User: The target is the ubiquitin-like small archaeal modifier protein SAMP1, from unclassified Candidatus Bathyarchaeota.

Target sequence: MRVKVKYFALLRELAGKREEDVEIDEETRVEELLEKLSERYGERFRDYVYGVGEFRGLTLMFLLNGRNIELMDGFKTRLRDGDTLSILPPVVGG

Starting minibinder: DNYGYIVEQGSIPHKYAKTFEEAAIAIVAKKLGISESDVELAKVIAQTDEWAILSLKYKDKKGEIRTINVLVDKEPDKFTVWLYHKYKIKNNQ

Backbone model:
């Protein structure tokens, strides 16, 4: 099945594109898609998405078809064919 | 503190807003139903030629000063502004 991933801000630079269609297996969860993308784009992408390393303390927002996955099953949320995942930059308090 | 975010978006053509700040102020004022004169830039969190993350401050309807963070994305013909509405996660999910 295919899902669309939309990148914003720094992720756009780390992935080198604004968006892409990604082929995934049935039963794929958001966390497995993020791991696949992290393997594709490297450690800096992975550290940013997971808020670790040089990006520790940052929390990105993940929208599945416009809905924040925190209102679903979080990273355990299952993907469906034709879904769109938008990865928005962290909100810095202050 | 335990909180989450609700995201909302709006767009404004370049002929009505020339800068990230102008676009952010216009869209935040519109979405909150307040005057642009009640919204101002508080901080530039990060900025490139193609996008910005800004903190704006505004006076809410109770007269209290609030802040909202936005992502402003520059497209060829418009700015798209993503509003990060903070809400408290507690007994009322």
């Amino acid at each position: 099945m295919r899902v669309k991933v939309k990148y914003f801000a720094l992720l756009r630079e780390l992935a080198g594109k604004r968006e892409e269609d990604v082929e995934i297996d049935e039963e794929t969860r958001v966390e497995e898609l993020l791991e696949k993308l992290s393997e594709r784009y490297g450690e800096r992408f992975r550290d940013y998405v997971y808020g670790v390393g040089e990006f520790r303390g940052l929390t990105l927002m993940f929208l599945l078809n416009g809905r924040n996955i925190e209102l679903m099953d979080g990273f355990k949320t299952r993907l469906r064919d034709g879904d769109t995942l938008s990865i928005l930059p962290p909100v810095v308090g202050g | 503190d335990n909180y989450g975010y609700i995201v909302e978006q709006g767009s404004i053509p370049h002929k009505y807003a020339k800068t990230f700040e102008e676009a952010a102020i216009a869209i935040v004022a519109k979405k909150l139903g307040i005057s642009e004169s009640d919204v101002e830039l508080a901080k530039v969190i990060a900025q490139t030629d193609e996008w910005a993350i800004l903190s704006l401050k505004y006076k809410d309807k109770k007269g209290e000063i609030r802040t909202i963070n936005v992502l402003v994305d520059k497209e060829p013909d418009k700015f798209t502004v993503w509003l990060y509405h903070k809400y408290k996660i507690k007994n009322n999910q």

Model: Every effect described here rests on how a structure prediction model rates the interface, so structures and outcomes alike are computed, not measured.

User: The first round is W51V/Y87M in the binder. W51 rests against target A9, and Y87 grazes target L71. What happens?

Model: Predicted affinity is lower, so the starting design remains the running best. The model cannot place this variant reliably. Valine may be too small to cover A9, but either mutation could be responsible.

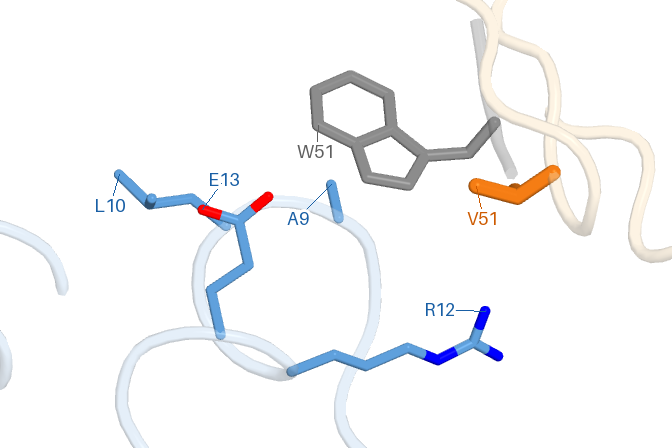
W51V near target A9, L10, R12 and E13, with the old side chain gray, the new one orange and target residues blue. The close-ups each come from a single predicted structure, whose polar contacts are dashed; the text counts only contacts that most of the models share.

User: What about Y5Q/W82K? Y5 touches target M61 and V91 and makes a backbone hydrogen bond to N68, while W82 covers target F8 and L88.

Model: The pair is predicted to be damaging and is dropped. No dependable binding arrangement emerges, plausibly because two polar side chains replace rings that cover hydrophobic surface.

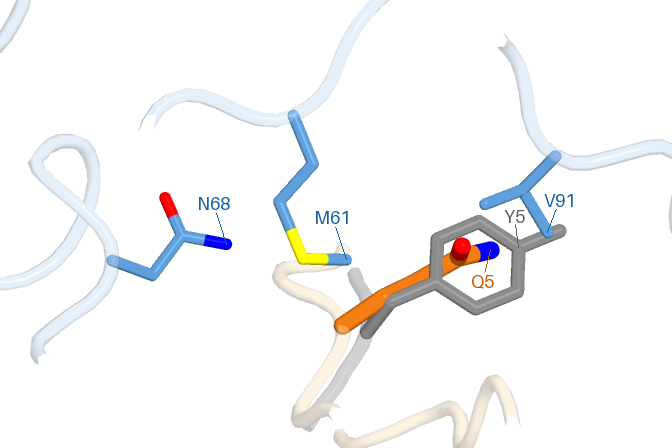
Y5Q with target M61, N68 and V91.

User: Next is L71A/Y84F. Binder L71 meets target F8 and P89. Y84 lies against target M61 and V91 and hydrogen-bonds to the P89 backbone.

Model: The modelled interface deteriorates sharply, and the binder's placement becomes uncertain. Alanine removes hydrophobic bulk and phenylalanine removes a hydroxyl, but this round cannot separate their costs.

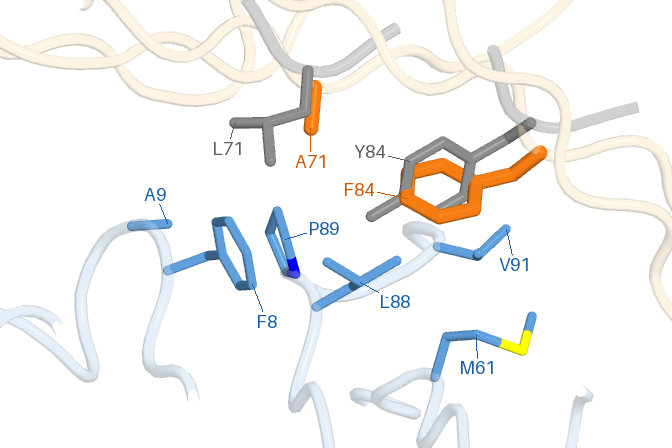
L71A/Y84F amid target F8, A9, M61, L88, P89 and V91.

User: And Y84F alone, changing only the tyrosine that bonds to target P89?

Model: Predicted affinity is lower, though less severely. F84 touches target M61, L88 and V91 but cannot make the hydrogen bond, which likely explains the loss. Binder Y5 also loses its bond to target N68, and V7 its contact with target M61. The milder result suggests that L71A adds harm of its own.

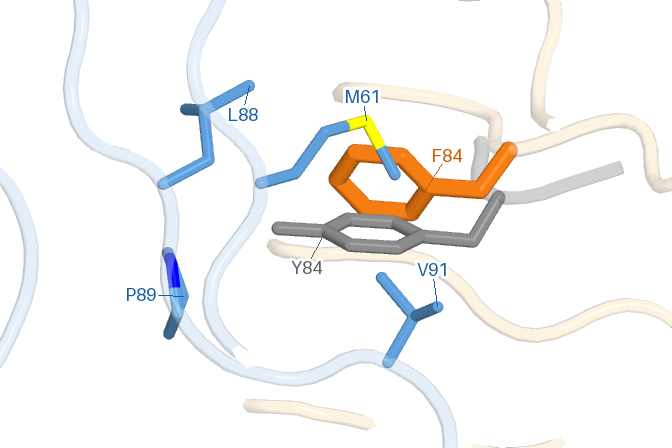
Y84F beside target M61, L88, P89 and V91.

User: How does D38N/L71F fare? D38 sits in a loop without lasting target contact, and binder L71, on strand 4, touches target F8 and P89.

Model: The modelled interface improves, and this becomes the running best. F71 keeps both contacts and adds target A9 and L88. Elsewhere, binder V7 reaches target L63, and Y87 settles against target L71. The ring probably fills the hydrophobic patch more completely, although D38N may contribute.

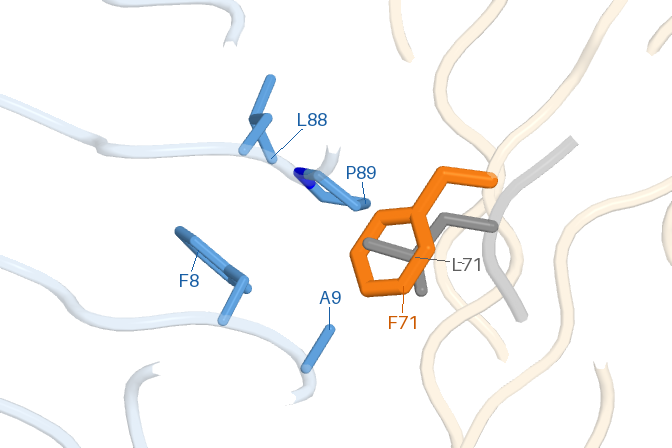
L71F with target F8, A9, L88 and P89.

User: Then comes W51Y/I65L. W51, on strand 3, contacts target A9, while I65 has no regular partner on the target.

Model: These mutations are predicted to be tolerated, with no real gain, so neither is kept. Y51 still meets A9, suggesting that either aromatic ring can serve here.

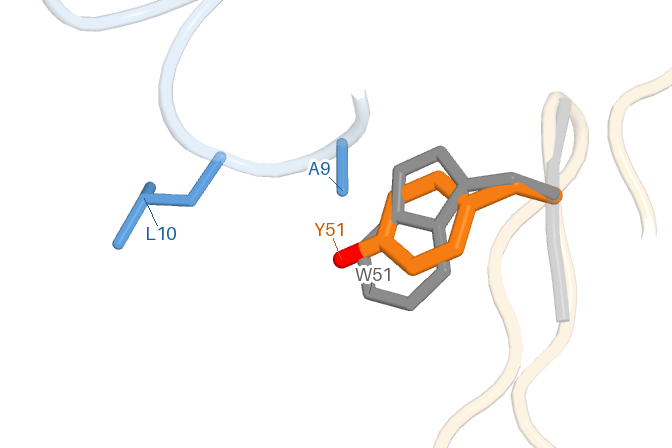
W51Y near target A9 and L10.

User: What does V7R do? This strand 1 valine sits against target M61 and L63.

Model: Predicted affinity is far lower. R7 retains both contacts and even adds target G66, hydrogen-bonding to its backbone. The cost of holding a charge against hydrophobic side chains may outweigh that bond.

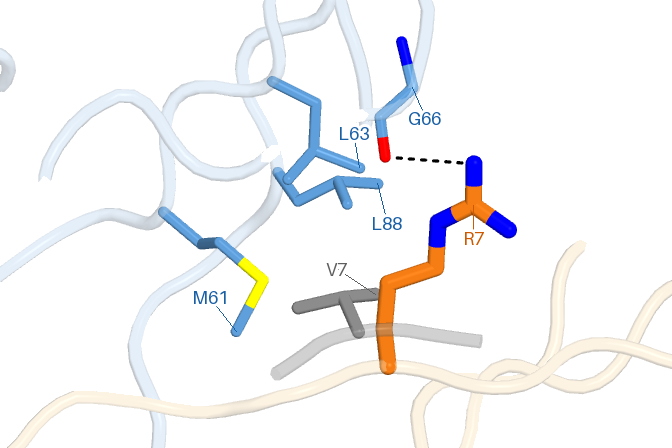
V7R among target M61, L63, G66 and L88.

User: And I6V next door, where the isoleucine only brushes target L71?

Model: The modelled interface is about as good as before, and the running best stands. V6 makes no consistent contact, so that light touch seems to matter little.

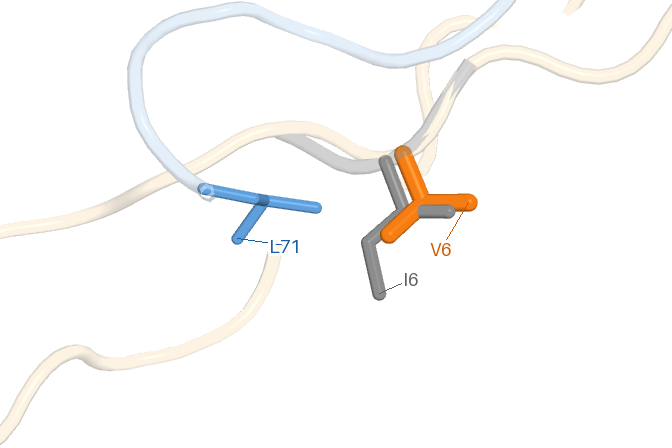
I6V with target L71.

User: The next round is I45W, on strand 2. I45 touches V92 in the target's C-terminal tail.

Model: It is predicted to be advantageous and joins the running best. W45 spans target V92 and G93, and binder I53 now meets V92 too. The broad indole likely gives the tail more surface to lie on.

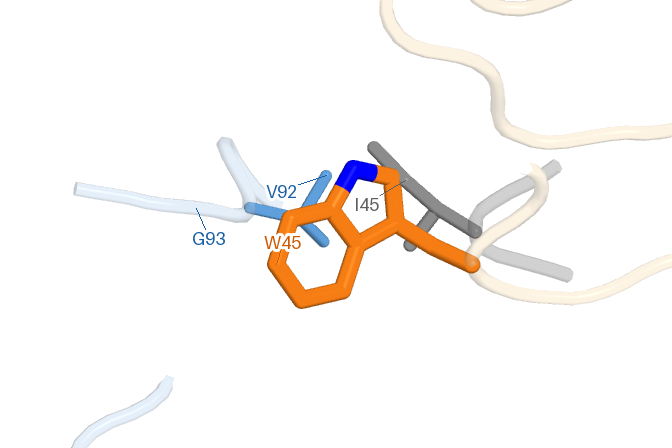
I45W beside target V92 and G93.

User: What about W82I/Q93L? W82, on strand 5, now covers target F8, L63 and L88. The binder's terminal Q93 has no stable contact.

Model: This pair is predicted to be very damaging. I82 only skims F8 and L88, binder V7 loses target L63, and L93 stays unengaged. Losing the large ring is the likeliest cause, though it is not tested alone.

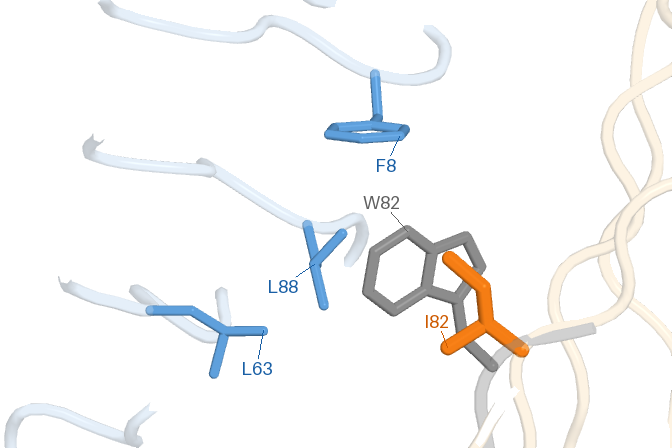
W82I with target F8, L63 and L88.

User: Now V70A/F71L. V70 has no persistent target contact, while F71 touches target F8, A9, L88 and P89.

Model: The modelled interface deteriorates. Leucine reaches only F8 and P89, and Y87 loses target L71, although V7 gains target L88. A70 finds no partner. This supports the case for phenylalanine, with the caveat that V70A could also matter.

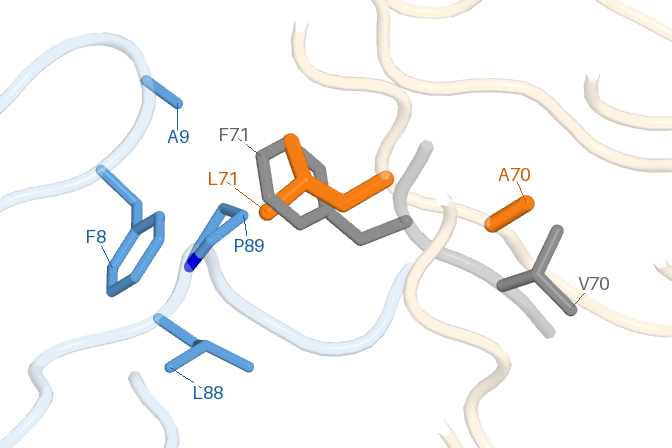
V70A/F71L near target F8, A9, L88 and P89.

User: How about Q9E/K30E? Neither Q9 on strand 1 nor K30 on helix 1 steadily touches the target.

Model: Predicted affinity is higher, and both mutations enter the running best. Neither glutamate engages the target consistently, so the contacts do not explain the gain.

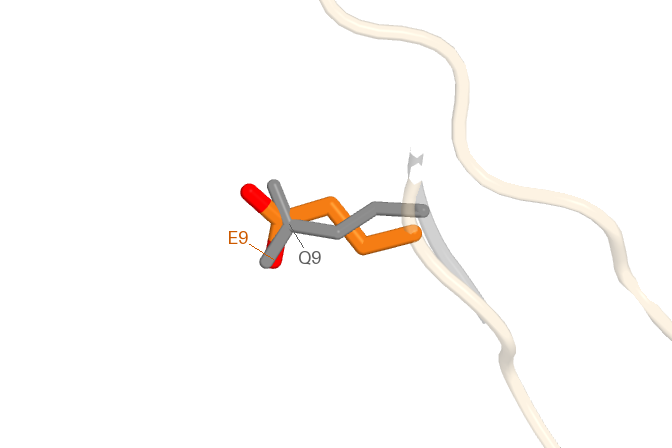
Q9E, with no target residue close enough to draw.

User: Next is F71R/Y87H. F71 lies on the patch around target F8, and Y87 leans on target L71.

Model: The modelled interface deteriorates badly, leaving no trustworthy placement. Arginine's charge probably suits that nonpolar patch poorly, but the histidine may share the blame.

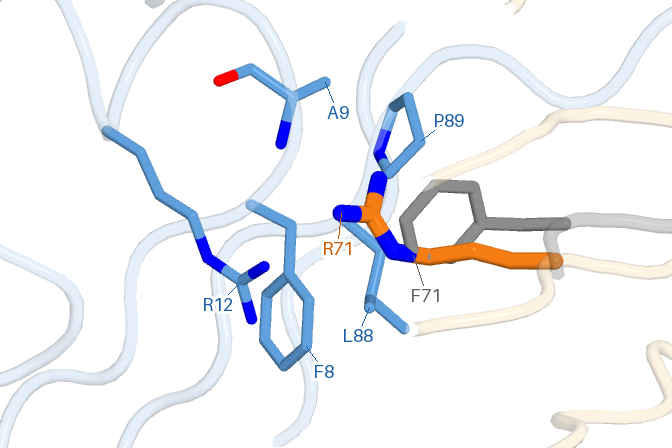
F71R with target F8, A9, R12, L88 and P89.

User: What of Y84F/Y87F? Y84 touches target M61 and V91 and bonds to the P89 backbone, while Y87 contacts target L71.

Model: Predicted affinity is lower. F87 keeps its contact, and F84 meets target M61, L88 and V91 without the hydrogen bond. The resemblance to Y84F alone points to the hydroxyl at position 84.

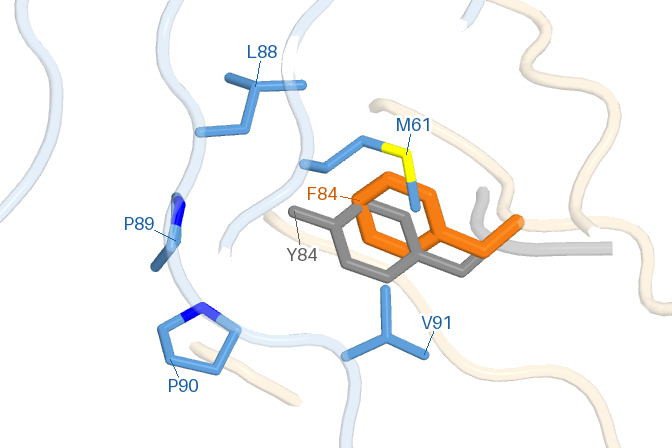
Y84F amid target M61, L88, P89, P90 and V91.

User: And D73E? This strand 4 aspartate forms salt bridges with target R12 and R18.

Model: The mutation is predicted to be damaging. E73 keeps both bridges and also touches target F8, so the contacts offer no clear explanation. Perhaps the longer side chain fits less comfortably.

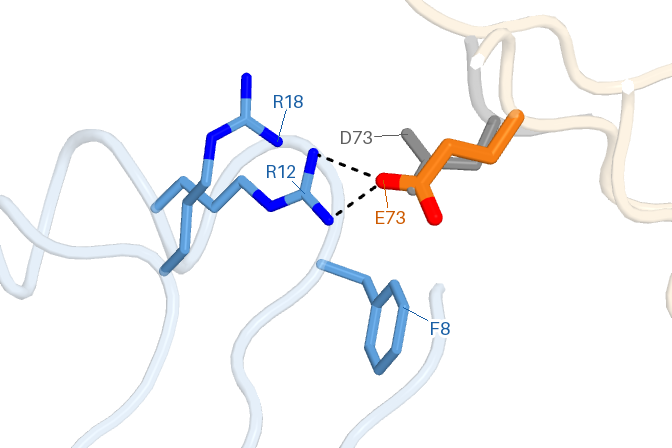
D73E beside target F8, R12 and R18.

User: Then Y5Q/W51K. Y5 touches target M61 and V91, now with backbone hydrogen bonds to N68 and E70, and W51 covers target A9.

Model: Predicted affinity is much lower, and the model settles on no reliable complex. Trading aromatic rings for polar side chains likely sacrifices hydrophobic packing, though each mutation's share is unknown.

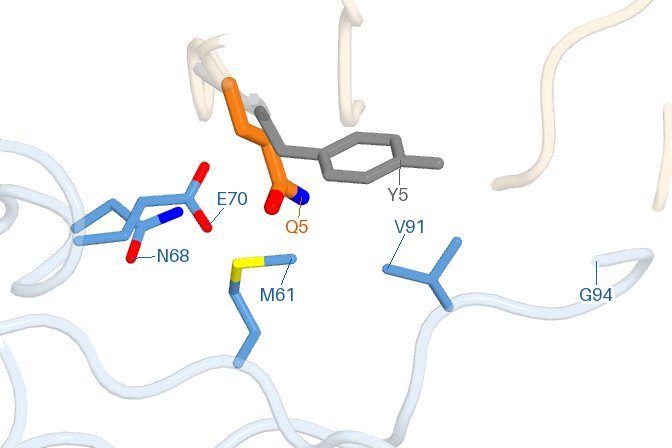
Y5Q laid onto the earlier design's pose, with target M61, N68, E70, V91 and G94.

User: What happens with F71W/Y84Q? F71 contacts target F8, A9, L88 and P89, and Y84 engages target M61, V91 and the P89 backbone.

Model: Together they are predicted to be severely damaging, and the binding geometry is unresolved. Tryptophan may crowd its site, and glutamine may fail to replace tyrosine's ring and reach.

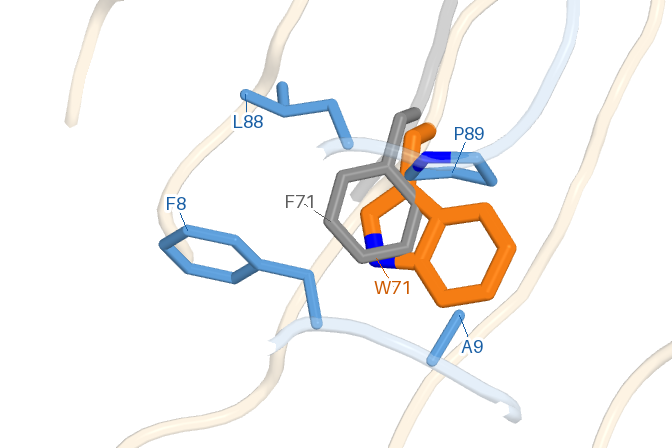
F71W laid onto the earlier design's pose, with target F8, A9, L88 and P89.

User: How about Y5R, replacing the strand 1 tyrosine that touches target M61 and V91 and bonds to N68 and E70?

Model: The modelled interface deteriorates. R5 keeps M61, V91 and the backbone bond to N68, but loses the one to E70. A flexible, charged chain probably holds this strand in place less well than a ring.

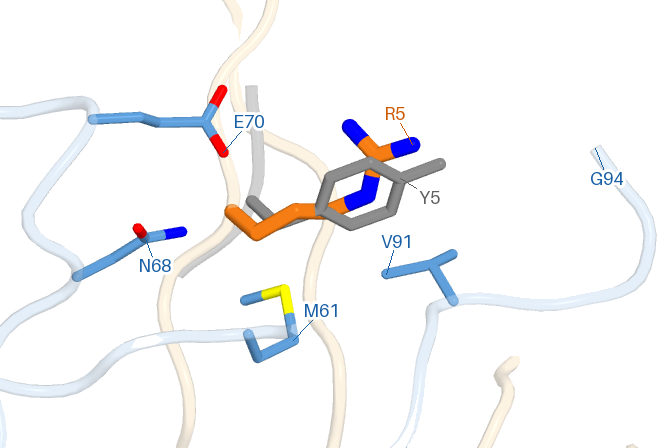
Y5R near target M61, N68, E70, V91 and G94.

User: And I53F/Y84F? I53, on strand 3, sits against target P89 and V92, while Y84 meets target M61 and V91 and bonds to P89.

Model: Predicted affinity is far lower. F53 shifts to target P90, V91 and V92, and binder N69 loses its packing against V92. F84 touches target M61, L88 and V91 with no hydrogen bond. The drop exceeds that of Y84F alone in the starting design, hinting that F53 disturbs the tail.

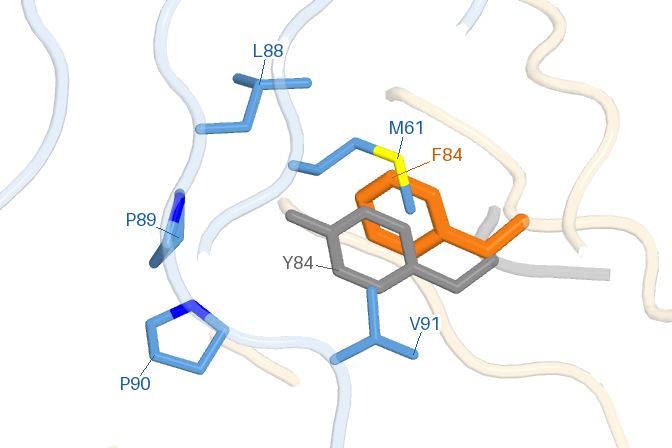
Y84F with target M61, L88, P89, P90 and V91.

User: Which design comes out best overall?

Model: The one carrying Q9E/K30E/D38N/I45W/L71F, whose predicted affinity is far higher than the start's and whose interface is confidently modelled.

Final sequence: DNYGYIVEEGSIPHKYAKTFEEAAIAIVAEKLGISESNVELAKVWAQTDEWAILSLKYKDKKGEIRTINVFVDKEPDKFTVWLYHKYKIKNNQ

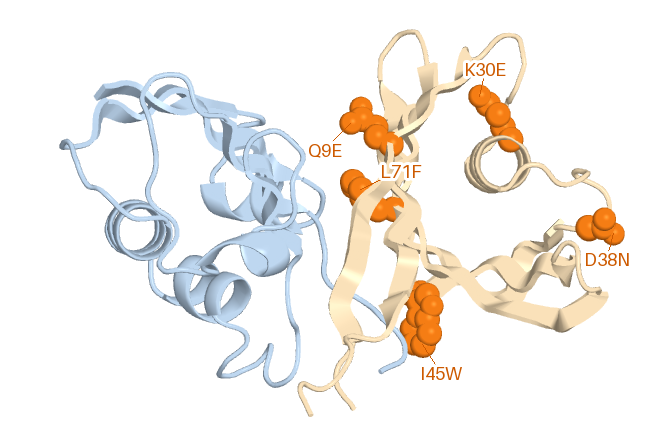
The whole final complex, with the target pale blue, the binder pale orange and side chains that differ from the start as orange spheres.

User: So what does this target want from a binder?

Model: The predictions favor an aromatic-rich sheet over the target's hydrophobic face. Binder F71 and W82 cover the region around target F8 and L88, while Y5 and a small, nonpolar V7 meet target M61. Position 84 favors tyrosine, which both packs and hydrogen-bonds to the target's P89 backbone.

Along the target's tail, the preferred set is a broad W45, a compact I53, and N69 bonding to the backbone of target V92. At the edges, tryptophan or tyrosine at binder position 51 covers target A9, Y87 meets target L71, and aspartate is favored over glutamate at 73 for pairing with target R12 and R18. Q9E/K30E helps the prediction for reasons the contacts leave open.

The predictions argue against placing charges on the hydrophobic face, shrinking the side chains at binder positions 71 and 82, or removing the Y84 hydroxyl. Extra bulk is not always welcome either: F71W and I53F both appear in strongly disfavored pairs, though neither is tested alone.